# Design review: an antibody Fv against Buchnera aphidicola thioredoxin

The target is thioredoxin from Buchnera aphidicola: MKKNFKNLTDENFKKYILNSKKNYILVDFWASWCAPCQALSLVLEDIYNEYKKKLKIVKVDIEKNSKTVLKYSIQSIPTLILFKNNKILDKNVGSSTKEKLKLFLNQHIK

Starting Fv, numbered sequentially along each chain: VH: QVQLVQSGAEVKKPGASVKVSCKAFGYTFTDHRMHWVRQAPGQGLEWVGWINPYAGVTNYAQKFQGRVTMTRDTSISTAYMELSRLRSDDTAVYYCARLSRPYRAFDIWGQGTMVTVSS VL: DIQMTQSPSSVSASVGDRVTIACRASESGFSQRNWYQQRPGKAPQLLIYAASSLASGVPSRFSGSGSGTDFTLTINSLQPEDFATYYCQQAGVLTFTFGGGTKLEIK

The two are predicted to dock like this:
Amino acid sequence: MKKNFKNLTDENFKKYILNSKKNYILVDFWASWCAPCQALSLVLEDIYNEYKKKLKIVKVDIEKNSKTVLKYSIQSIPTLILFKNNKILDKNVGSSTKEKLKLFLNQHIK
Amino acid sequence: QVQLVQSGAEVKKPGASVKVSCKAFGYTFTDHRMHWVRQAPGQGLEWVGWINPYAGVTNYAQKFQGRVTMTRDTSISTAYMELSRLRSDDTAVYYCARLSRPYRAFDIWGQGTMVTVSS
Amino acid sequence: DIQMTQSPSSVSASVGDRVTIACRASESGFSQRNWYQQRPGKAPQLLIYAASSLASGVPSRFSGSGSGTDFTLTINSLQPEDFATYYCQQAGVLTFTFGGGTKLEIK
């Protein structure tokens, strides 16, 4: 893996989202046993440099962070949630191709 | 040596409540979600919900929302499930089960608690 | 909520037979797929986790397979002690669902 995205926890998630006023934040809900999550992580690595001026990508391990998982009603993984200004802009459930992920992001990131 | 030991059988009337206990032995109680599963006589397994004992966070199957409460006492490594406004179709064996952390499977089960609801 | 459809509901077979039990999820999202064995009067026991991994102490005649919505449990040389009811399970992020069960009777 060429890029290690920060893992957030139940203790720091809210503060991180609130403090990132100028960036879009894409949160990747994942688990180590989730093969589609690993595939999505590779896609995120592929596109990251294209968006890095405006986008932060972070991860939440669903096995370690029950409070955050419950708060956002994460029903399956992988799930991506896009935040801006402490608000949810959009959500993507399931795996995604590079092209679909770029379409998802480009709808919001100008 | 890892085991879950549940409280004894209960007989209740419709409209009452029941509280079943599940004491954990041989592992760190707060490291694993505790699940509750019931089985009516001659029927299949039905998931009731879970509690994360570390933070006390719970999640219940929709069928039980408003009637079930799951709690725990970490000082004695014990989880509880309380079911209120009992009906005759709540008659079942109630199991506690530990969620295996990396595998997301119920690797340790309690012996079960029979709850009988009859007039 | 994910529904789990398990078939057959019962099966009768002879010692040495190969038995296959099927389980289908109503949605394709990723979650863990587990199998449990329950002998009469006993609590369920974990048999297979993550679709195909044997729990500790489970004989190699048991195997699990499948992906997406469809997965199976196979017993390749049925033994008398395999008389039990078998349950599949979807272990999601927040919710967990069992199949209806398959009662296996030995002829």
């Amino acid at each position: 893996m060429k890029k290690n995205f920060k893992n957030l926890t139940d203790e720091n998630f809210k503060k991180y989202i609130l403090n990132s006023k100028k960036n879009y934040i894409l949160v990747d809900f994942w688990a180590s046993w989730c093969a589609p999550c690993q595939a999505l992580s590779l896609v995120l690595e592929d596109i990251y440099n294209e968006y890095k001026k405006k986008l932060k990508i972070v991860k939440v391990d669903i096995e370690k962070n029950s409070k955050t998982v419950l708060k956002y009603s994460i029903q399956s993984i992988p799930t991506l949630i896009l935040f801006k200004n402490n608000k949810i802009l959009d959500k993507n459930v399931g795996s995604s191709t590079k092209e679909k992920l770029k379409l998802f992001l480009n709808q919001h990131i100008k | 040596q890892v085991q879950l030991v549940q409280s004894g059988a209960e007989v209740k009337k419709p409209g009452a409540s029941v509280k079943v206990s599940c004491k954990a032995f041989g592992y760190t109680f707060t490291d694993h979600r505790m699940h509750w599963v019931r089985q009516a006589p001659g029927q299949g397994l039905e998931w009731v919900g879970w509690i994360n004992p570390y933070a006390g966070v719970t999640n219940y199957a929709q069928k039980f929302q408003g009637r079930v409460t799951m709690t725990r006492d970490t000082s004695i490594s014990t989880a509880y499930m309380e079911l209120s406004r009992l009906r005759s179709d709540d008659t079942a064996v109630y199991y506690c089960a530990r969620l295996s952390r990396p595998y997301r499977a119920f690797d340790i089960w309690g012996q079960g608690t029979m709850v009988t609801v009859s007039s | 909520d994910i529904q789990m459809t398990q078939s057959p509901s019962s099966v009768s077979a002879s010692v040495g037979d190969r038995v296959t039990i099927a389980c289908r999820a109503s949605e394709s999202g990723f979650s863990q797929r587990n199998w449990y064995q329950q002998r009469p009067g006993k609590a369920p026991q974990l048999l297979i986790y993550a679709a195909s991994s044997l729990a500790s102490g489970v004989p190699s005649r048991f195997s699990g397979s499948g992906s997406g919505t469809d997965f199976t449990l196979t017993i390749n040389s049925l033994q008398p002690e395999d008389f039990a009811t078998y349950y599949c399970q979807q272990a999601g992020v927040l919710t967990f669902t069992f199949g209806g069960g398959t009662k296996l009777e030995i002829k």

All structures and binding effects here are computed rather than measured, and they may be mistaken.

## 1. Light Val93 to Ser

Light Val93, in CDR-L3, rests against target Gln75, Ser76 and Ile77, and this mutant replaces it with serine. Computed against the starting design, the mutation is negative for binding.

The mutant cannot be placed reliably on the target, so its contacts are unknown. A small polar side chain probably gives up the nonpolar packing that valine supplies. The starting sequence remains the working design.

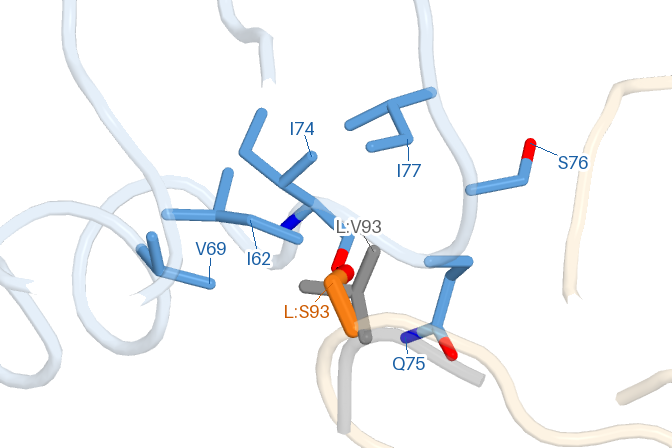
Light Val93 to Ser, with the old side chain gray, the new one orange and target residues blue, including Gln75, Ser76 and Ile77. Dashes in these pictures mark polar contacts in a single prediction; some don't hold up in repeat predictions, and the text doesn't count them.

## 2. Heavy Pro102 to Thr

Heavy Pro102, in CDR-H3, only grazes target Trp33. From what the model says, changing it to threonine likely enhances binding.

Threonine makes equally little contact, but elsewhere heavy Arg33 gains a salt bridge to target Glu63. The benefit may be indirect, with the removal of proline's backbone constraint letting neighbouring loops settle differently. Heavy Thr102 joins the working design.

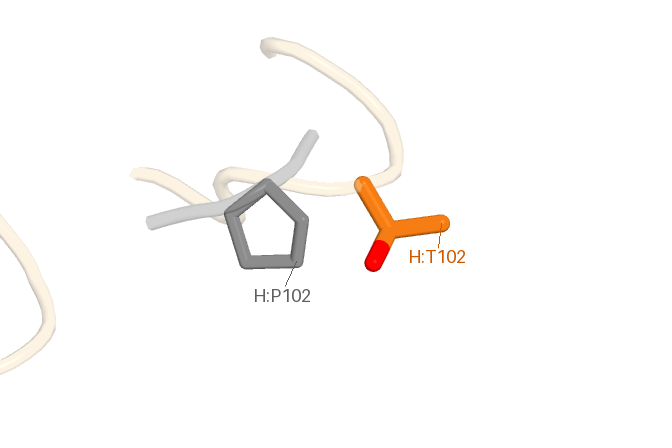
Heavy Pro102 to Thr, with no target residue near enough to be drawn.

## 3. Light Phe30 to Thr

Light Phe30, in CDR-L1, lies against target Trp33, Cys34 and Pro36. Were the binder to take on threonine here, the predicted result would be essentially no change in binding.

Threonine loses the ring's packing and instead forms a hydrogen bond to the backbone of target Ile77. The two interactions may be of similar worth. The working design keeps phenylalanine.

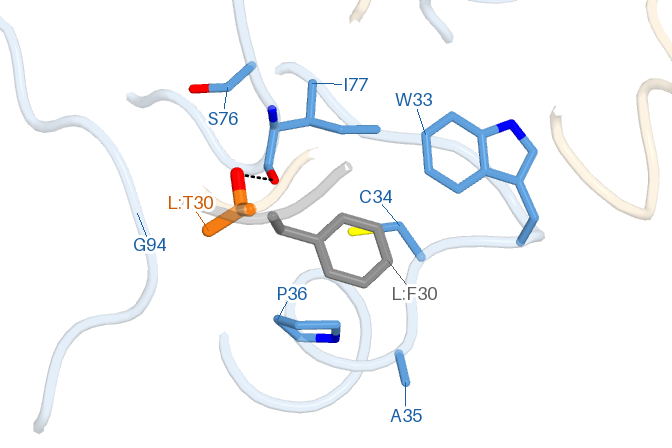
Light Phe30 to Thr, shown with target residues including Trp33, Cys34, Pro36 and Ile77.

## 4. Heavy Ala55 to Leu, light Phe30 to Trp and light Val93 to Tyr

All three mutations add bulk. Heavy Ala55, in CDR-H2, brushes target Lys67, and light Phe30 covers target Trp33, Cys34 and Pro36. Light Val93 now sits among target Ile62, Ile74, Gln75, Ser76 and Ile77. What this mutant does to predicted binding, relative to the working design, is reduce it sharply.

No dependable pose emerges. Tyrosine may be too large for the space around light position 93, but the mutations cannot be judged separately. None is kept.

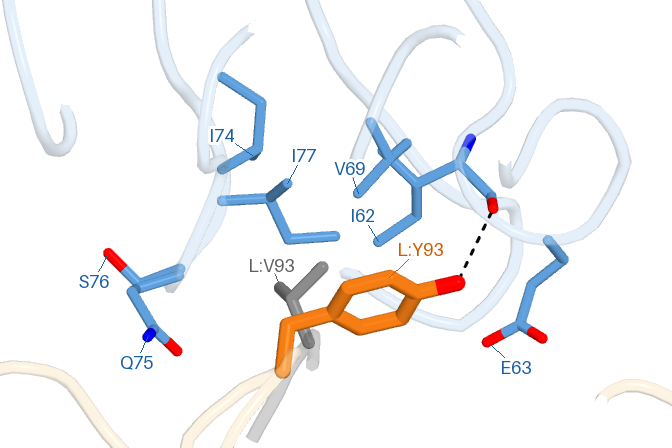
Light Val93 to Tyr among target residues including Ile62, Val69, Ile74 and Ile77.

## 5. Heavy Arg104 to His

Heavy Arg104, in CDR-H3, leans on target Trp33 and forms a salt bridge with target Glu63. With histidine in its place, modelled binding improves greatly.

Histidine keeps the tryptophan contact and gives up the salt bridge, while heavy Asn52 gains a hydrogen bond to the backbone of target Glu63. A compact, flat ring plausibly fits beside the tryptophan better than a long, flexible arginine. The charge may also be dispensable because heavy Arg33 already pairs with that glutamate. Heavy His104 is carried forward.

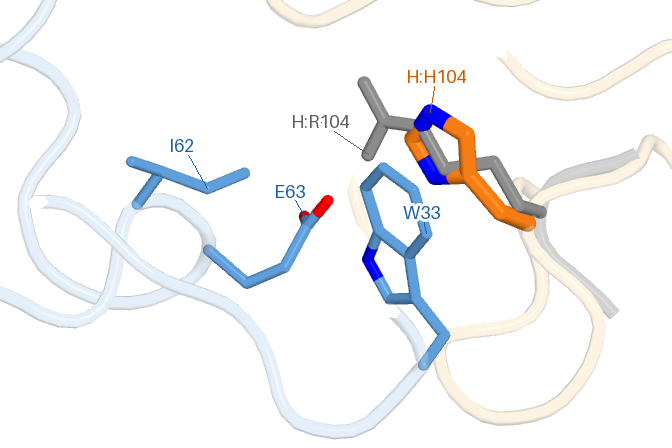
Heavy Arg104 to His beside target Trp33, Ile62 and Glu63.

## 6. Light Phe30 to Tyr

This mutation adds a hydroxyl to light Phe30, whose ring contacts target Trp33, Cys34 and Pro36. If it is introduced, binding is expected to stay about the same.

Tyrosine covers the same target residues, which suggests that the ring serves as before and the hydroxyl adds little. The working design is unchanged.

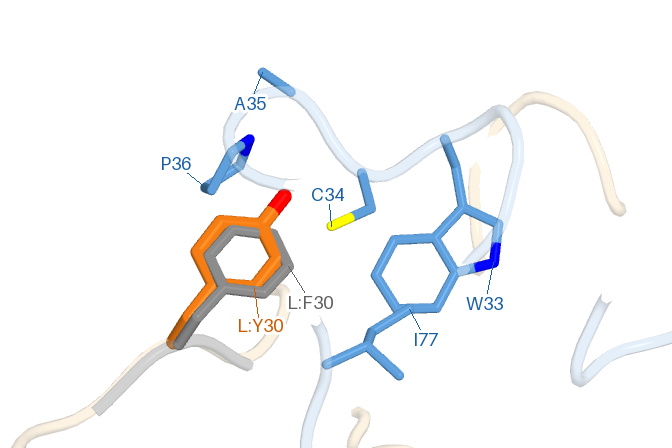
Light Phe30 to Tyr near target residues including Trp33, Cys34 and Pro36.

## 7. Heavy His104 to Arg, light Phe30 to Tyr and light Gln32 to Met

Heavy His104 and the CDR-L1 residues light Phe30 and Gln32 all touch target Trp33, and the phenylalanine also reaches target Cys34 and Pro36. Computed against the working design, replacing them with arginine, tyrosine and methionine is strongly negative for binding.

Those packing contacts persist. Arginine recovers its salt bridge to target Glu63, and tyrosine bonds to the backbone of target Trp33, but heavy Asn52 loses its hydrogen bond to the backbone of target Glu63. Arginine is the leading suspect because it reverses mutant 5, though methionine's share is unknown. The set is dropped.

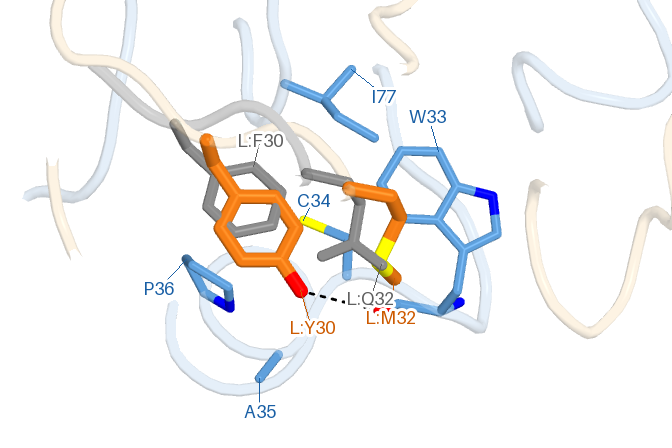
Light Phe30 to Tyr and light Gln32 to Met, with target residues including Trp33, Cys34 and Pro36.

## 8. Heavy Arg101 to Glu, heavy His104 to Tyr and light Val93 to Glu

Heavy Arg101, in CDR-H3, lies against target Lys64 despite their like charges. Heavy His104 meets target Trp33, and light Val93 contacts target Ile62 and Ile74 through Ile77. From what the model says, the three mutations together likely diminish binding severely.

The pose is too uncertain to assign contacts. Glutamate at light position 93 would put a charge among nonpolar side chains, a plausible cost, but either heavy-chain mutation could also contribute. None is retained.

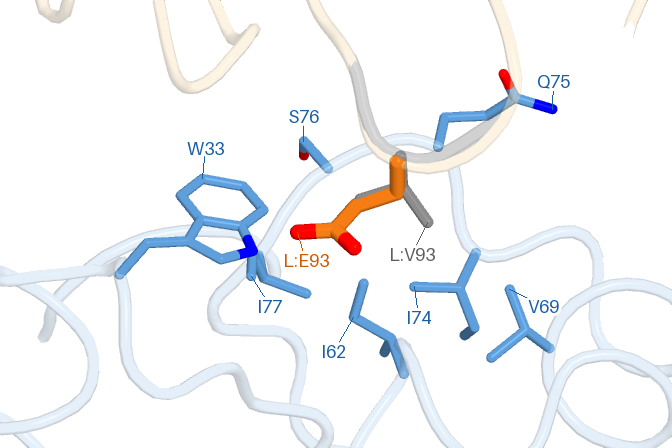
Light Val93 to Glu, laid onto the earlier design's pose, with target residues including Ile62, Ile74 and Ile77.

## 9. Heavy His104 to Val

Heavy His104 presses against target Trp33. Were the binder to take on valine here, the result would be a large predicted loss of binding.

Valine still touches the tryptophan, so the contacts alone do not explain the drop. A short, branched side chain may be a poor substitute for histidine's flat, polar ring. Histidine stays.

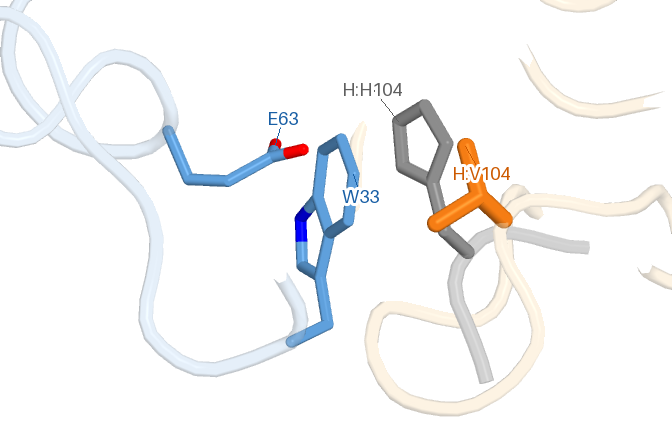
Heavy His104 to Val beside target Trp33 and Glu63.

## 10. Light Val93 to Phe

Phenylalanine replaces light Val93, which nestles against target Ile62 and Ile74 through Ile77. Relative to the working design, this mutant greatly reduces computed binding.

The ring keeps valine's partners and also reaches target Trp33 and Val69. Its neighbour, light Leu94, trades target Val69 for Gln75, while heavy Trp50 and Asn52 both lose their packing against target Ser66. The likely reading is that the ring wins its extra contacts by pushing the rest of the interface out of position. The working design keeps valine.

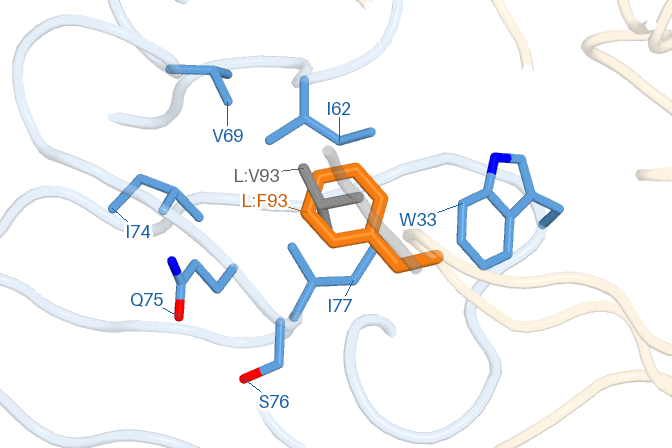
Light Val93 to Phe among target residues including Trp33, Ile62, Val69 and Ile77.

## 11. Heavy Arg33 to Tyr, heavy His104 to Arg and light Phe30 to Tyr

Heavy Arg33, in CDR-H1, forms a salt bridge with target Glu63. Heavy His104 touches target Trp33, and light Phe30 spans target Trp33, Cys34 and Pro36. With all three mutated, predicted binding worsens greatly.

Heavy Arg104 takes over the salt bridge and packs against target Trp33 and Glu63. Heavy Tyr33 hydrogen-bonds to the backbone of that glutamate, and light Tyr30 adds a bond to the backbone of the tryptophan. Heavy Asn52 loses both its bond to target Glu63 and its packing against target Ser66. As in mutant 7, arginine at heavy position 104 is a likely contributor, though its effect is not isolated here. Nothing is carried forward.

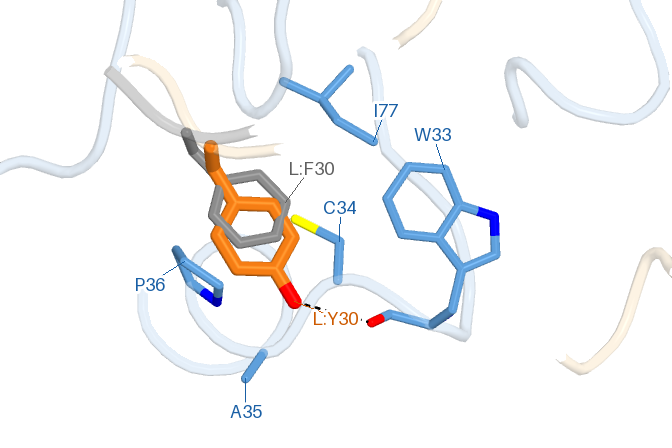
Light Phe30 to Tyr, drawn with target Trp33, Cys34, Ala35, Pro36 and Ile77.

## 12. Light Gly29 to Val

Light Gly29, in CDR-L1, has no lasting contact with the target. If valine is introduced, binding is predicted to stay about the same.

Valine does not engage the target either, and the loop seems to accommodate it without affecting the interface. Glycine remains.

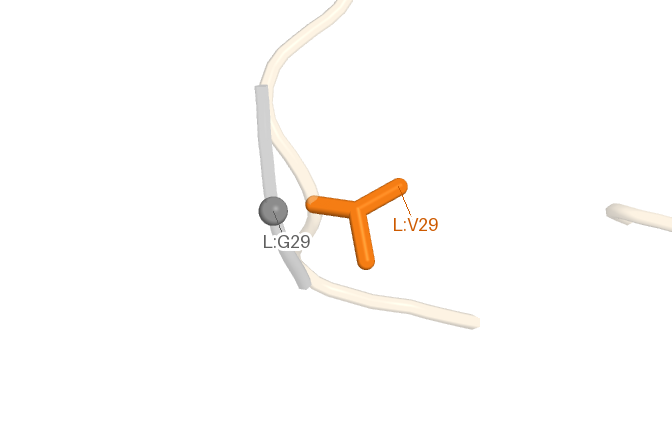
Light Gly29 to Val, with no target residue close enough to appear.

## 13. Heavy Asn59 to Phe, light Gln32 to Tyr and light Leu94 to Ile

Heavy Asn59, in CDR-H2, touches target Leu70, and light Gln32 touches target Trp33. Light Leu94, in CDR-L3, sits against target Val69, Leu70, Ser73 and Ile74. Computed against the working design, the three mutations together are positive for binding.

Each new residue keeps its predecessor's partners. Light Tyr32 adds a hydrogen bond to the backbone of target Trp33, and heavy Trp50 now reaches target Leu70. Fuller nonpolar cover of that leucine and the new bond are both plausible causes, but no single mutation can be credited. All three enter the working design.

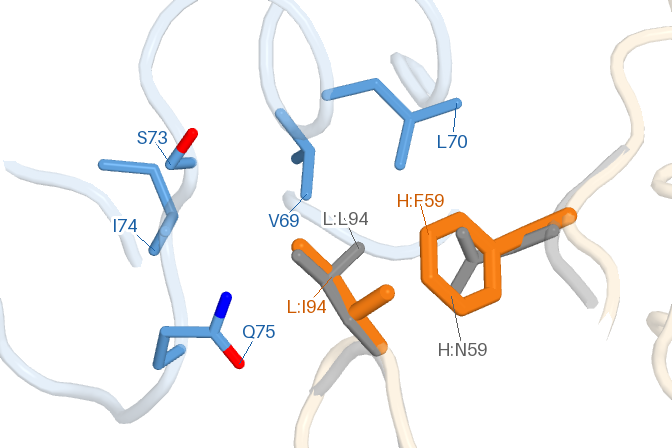
Light Leu94 to Ile and heavy Asn59 to Phe, with target Val69, Leu70, Ser73, Ile74 and Gln75.

## 14. Heavy Arg33 to Thr

Heavy Arg33 pairs its charge with target Glu63. From what the model says, replacing it with threonine likely diminishes binding.

Threonine makes no consistent target contact, probably because it is too short and lacks the charge. Heavy Arg101 picks up a salt bridge to the glutamate, apparently without making up the difference. The working design keeps heavy Arg33.

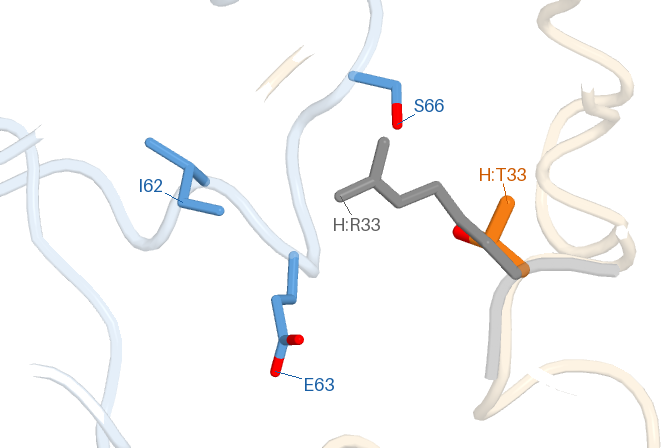
Heavy Arg33 to Thr, shown with target Ile62, Glu63 and Ser66.

## 15. Heavy His104 to Arg, light Tyr32 to Met and light Thr95 to Pro

Heavy His104 and light Tyr32 both lie against target Trp33, and the tyrosine also bonds to its backbone. Light Thr95, in CDR-L3, just skims target Gln75. Were the binder to take on these three mutations, the expected result would be a large loss of binding.

There is no trustworthy pose to inspect. The mutant removes the histidine favored in mutant 5 along with the tyrosine's hydroxyl, and proline might distort CDR-L3, but these effects cannot be separated. The mutations are set aside.

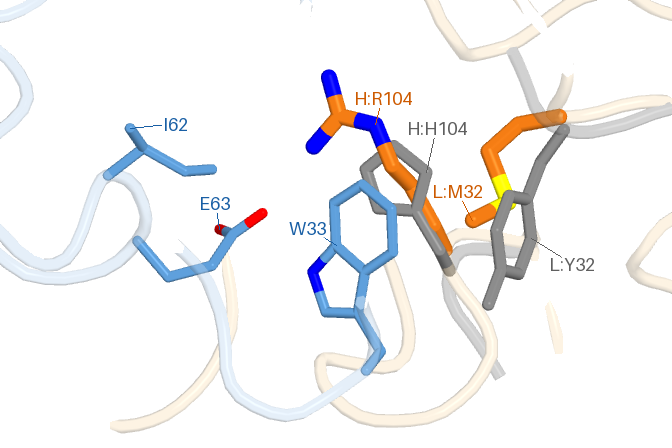
Heavy His104 to Arg and light Tyr32 to Met, laid onto the earlier design's pose, with target Trp33, Ile62 and Glu63.

## 16. Heavy Arg101 to Lys

In the working design, heavy Arg101 forms a salt bridge with target Asp61 and lies along target Glu63 and Lys64, close to the latter's positive charge. What the lysine mutant does to predicted binding is essentially nothing.

Heavy Lys101 gives up those contacts and only brushes target Ser32 and Trp33. Losing the salt bridge may be offset by relief from charge repulsion, or the position may simply contribute little. Arginine is retained.

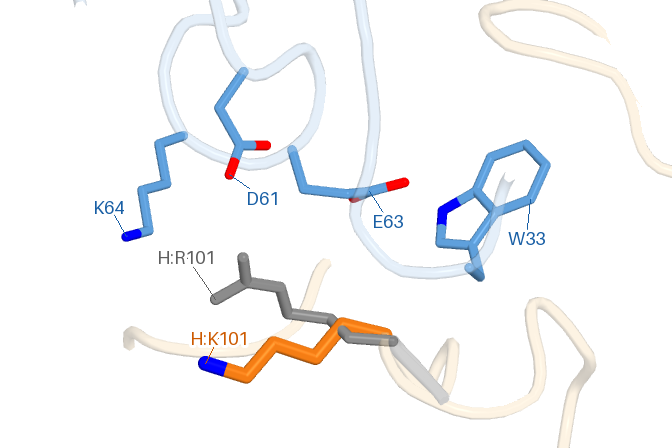
Heavy Arg101 to Lys, with target Trp33, Asp61, Glu63 and Lys64.

## The resulting design

The best design overall is mutant 13: VH: QVQLVQSGAEVKKPGASVKVSCKAFGYTFTDHRMHWVRQAPGQGLEWVGWINPYAGVTFYAQKFQGRVTMTRDTSISTAYMELSRLRSDDTAVYYCARLSRTYHAFDIWGQGTMVTVSS VL: DIQMTQSPSSVSASVGDRVTIACRASESGFSYRNWYQQRPGKAPQLLIYAASSLASGVPSRFSGSGSGTDFTLTINSLQPEDFATYYCQQAGVITFTFGGGTKLEIK

It carries heavy Asn59 to Phe, Pro102 to Thr and Arg104 to His, together with light Gln32 to Tyr and Leu94 to Ile. It is predicted to bind far better than the start, and its interface is modelled with confidence.

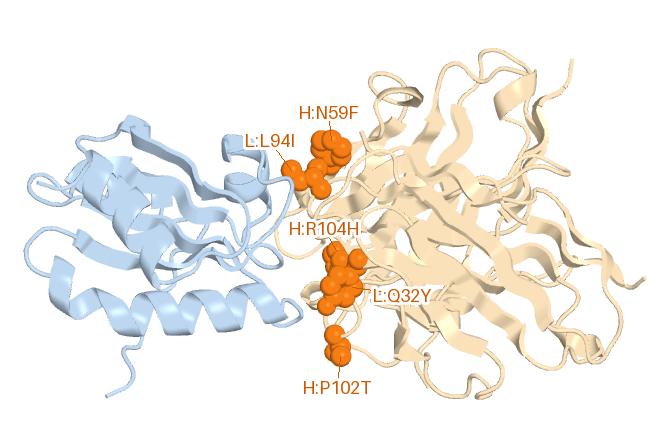
The whole final complex, with the target pale blue, the binder pale orange and side chains that differ from the start as orange spheres.

## What this target wants from a binder

Around target Trp33, the predictions favor histidine at heavy position 104. Arginine and valine both fare far worse, even though arginine offers a salt bridge. Light Tyr32 adds packing and a backbone hydrogen bond, although it is supported only as part of a combination. Light position 30 is tolerant, with phenylalanine, tyrosine and threonine about equal.

At target Glu63, the predictions favor a long, positive side chain at heavy position 33, with heavy Asn52 placed to hydrogen-bond to the glutamate's backbone and to target Ser66. Threonine is preferred to proline at heavy position 102, probably for an indirect reason, while heavy position 101 accepts either arginine or lysine.

Against target Ile62 and Ile74 through Ile77, the favored side chain is small and nonpolar, as light Val93 is. Serine there weakens predicted binding and phenylalanine weakens it greatly, while tyrosine and glutamate appear only in combinations that fare very poorly. The adjoining patch around target Val69 and Leu70 appears to suit nonpolar cover, supplied jointly by light Ile94, heavy Trp50 and heavy Phe59.

The predictions argue against adding bulk or polarity at light position 93, replacing heavy His104 or removing heavy Arg33. They also caution against judging a mutation by the contacts it adds, since several mutants gain a local interaction while losing others across the interface.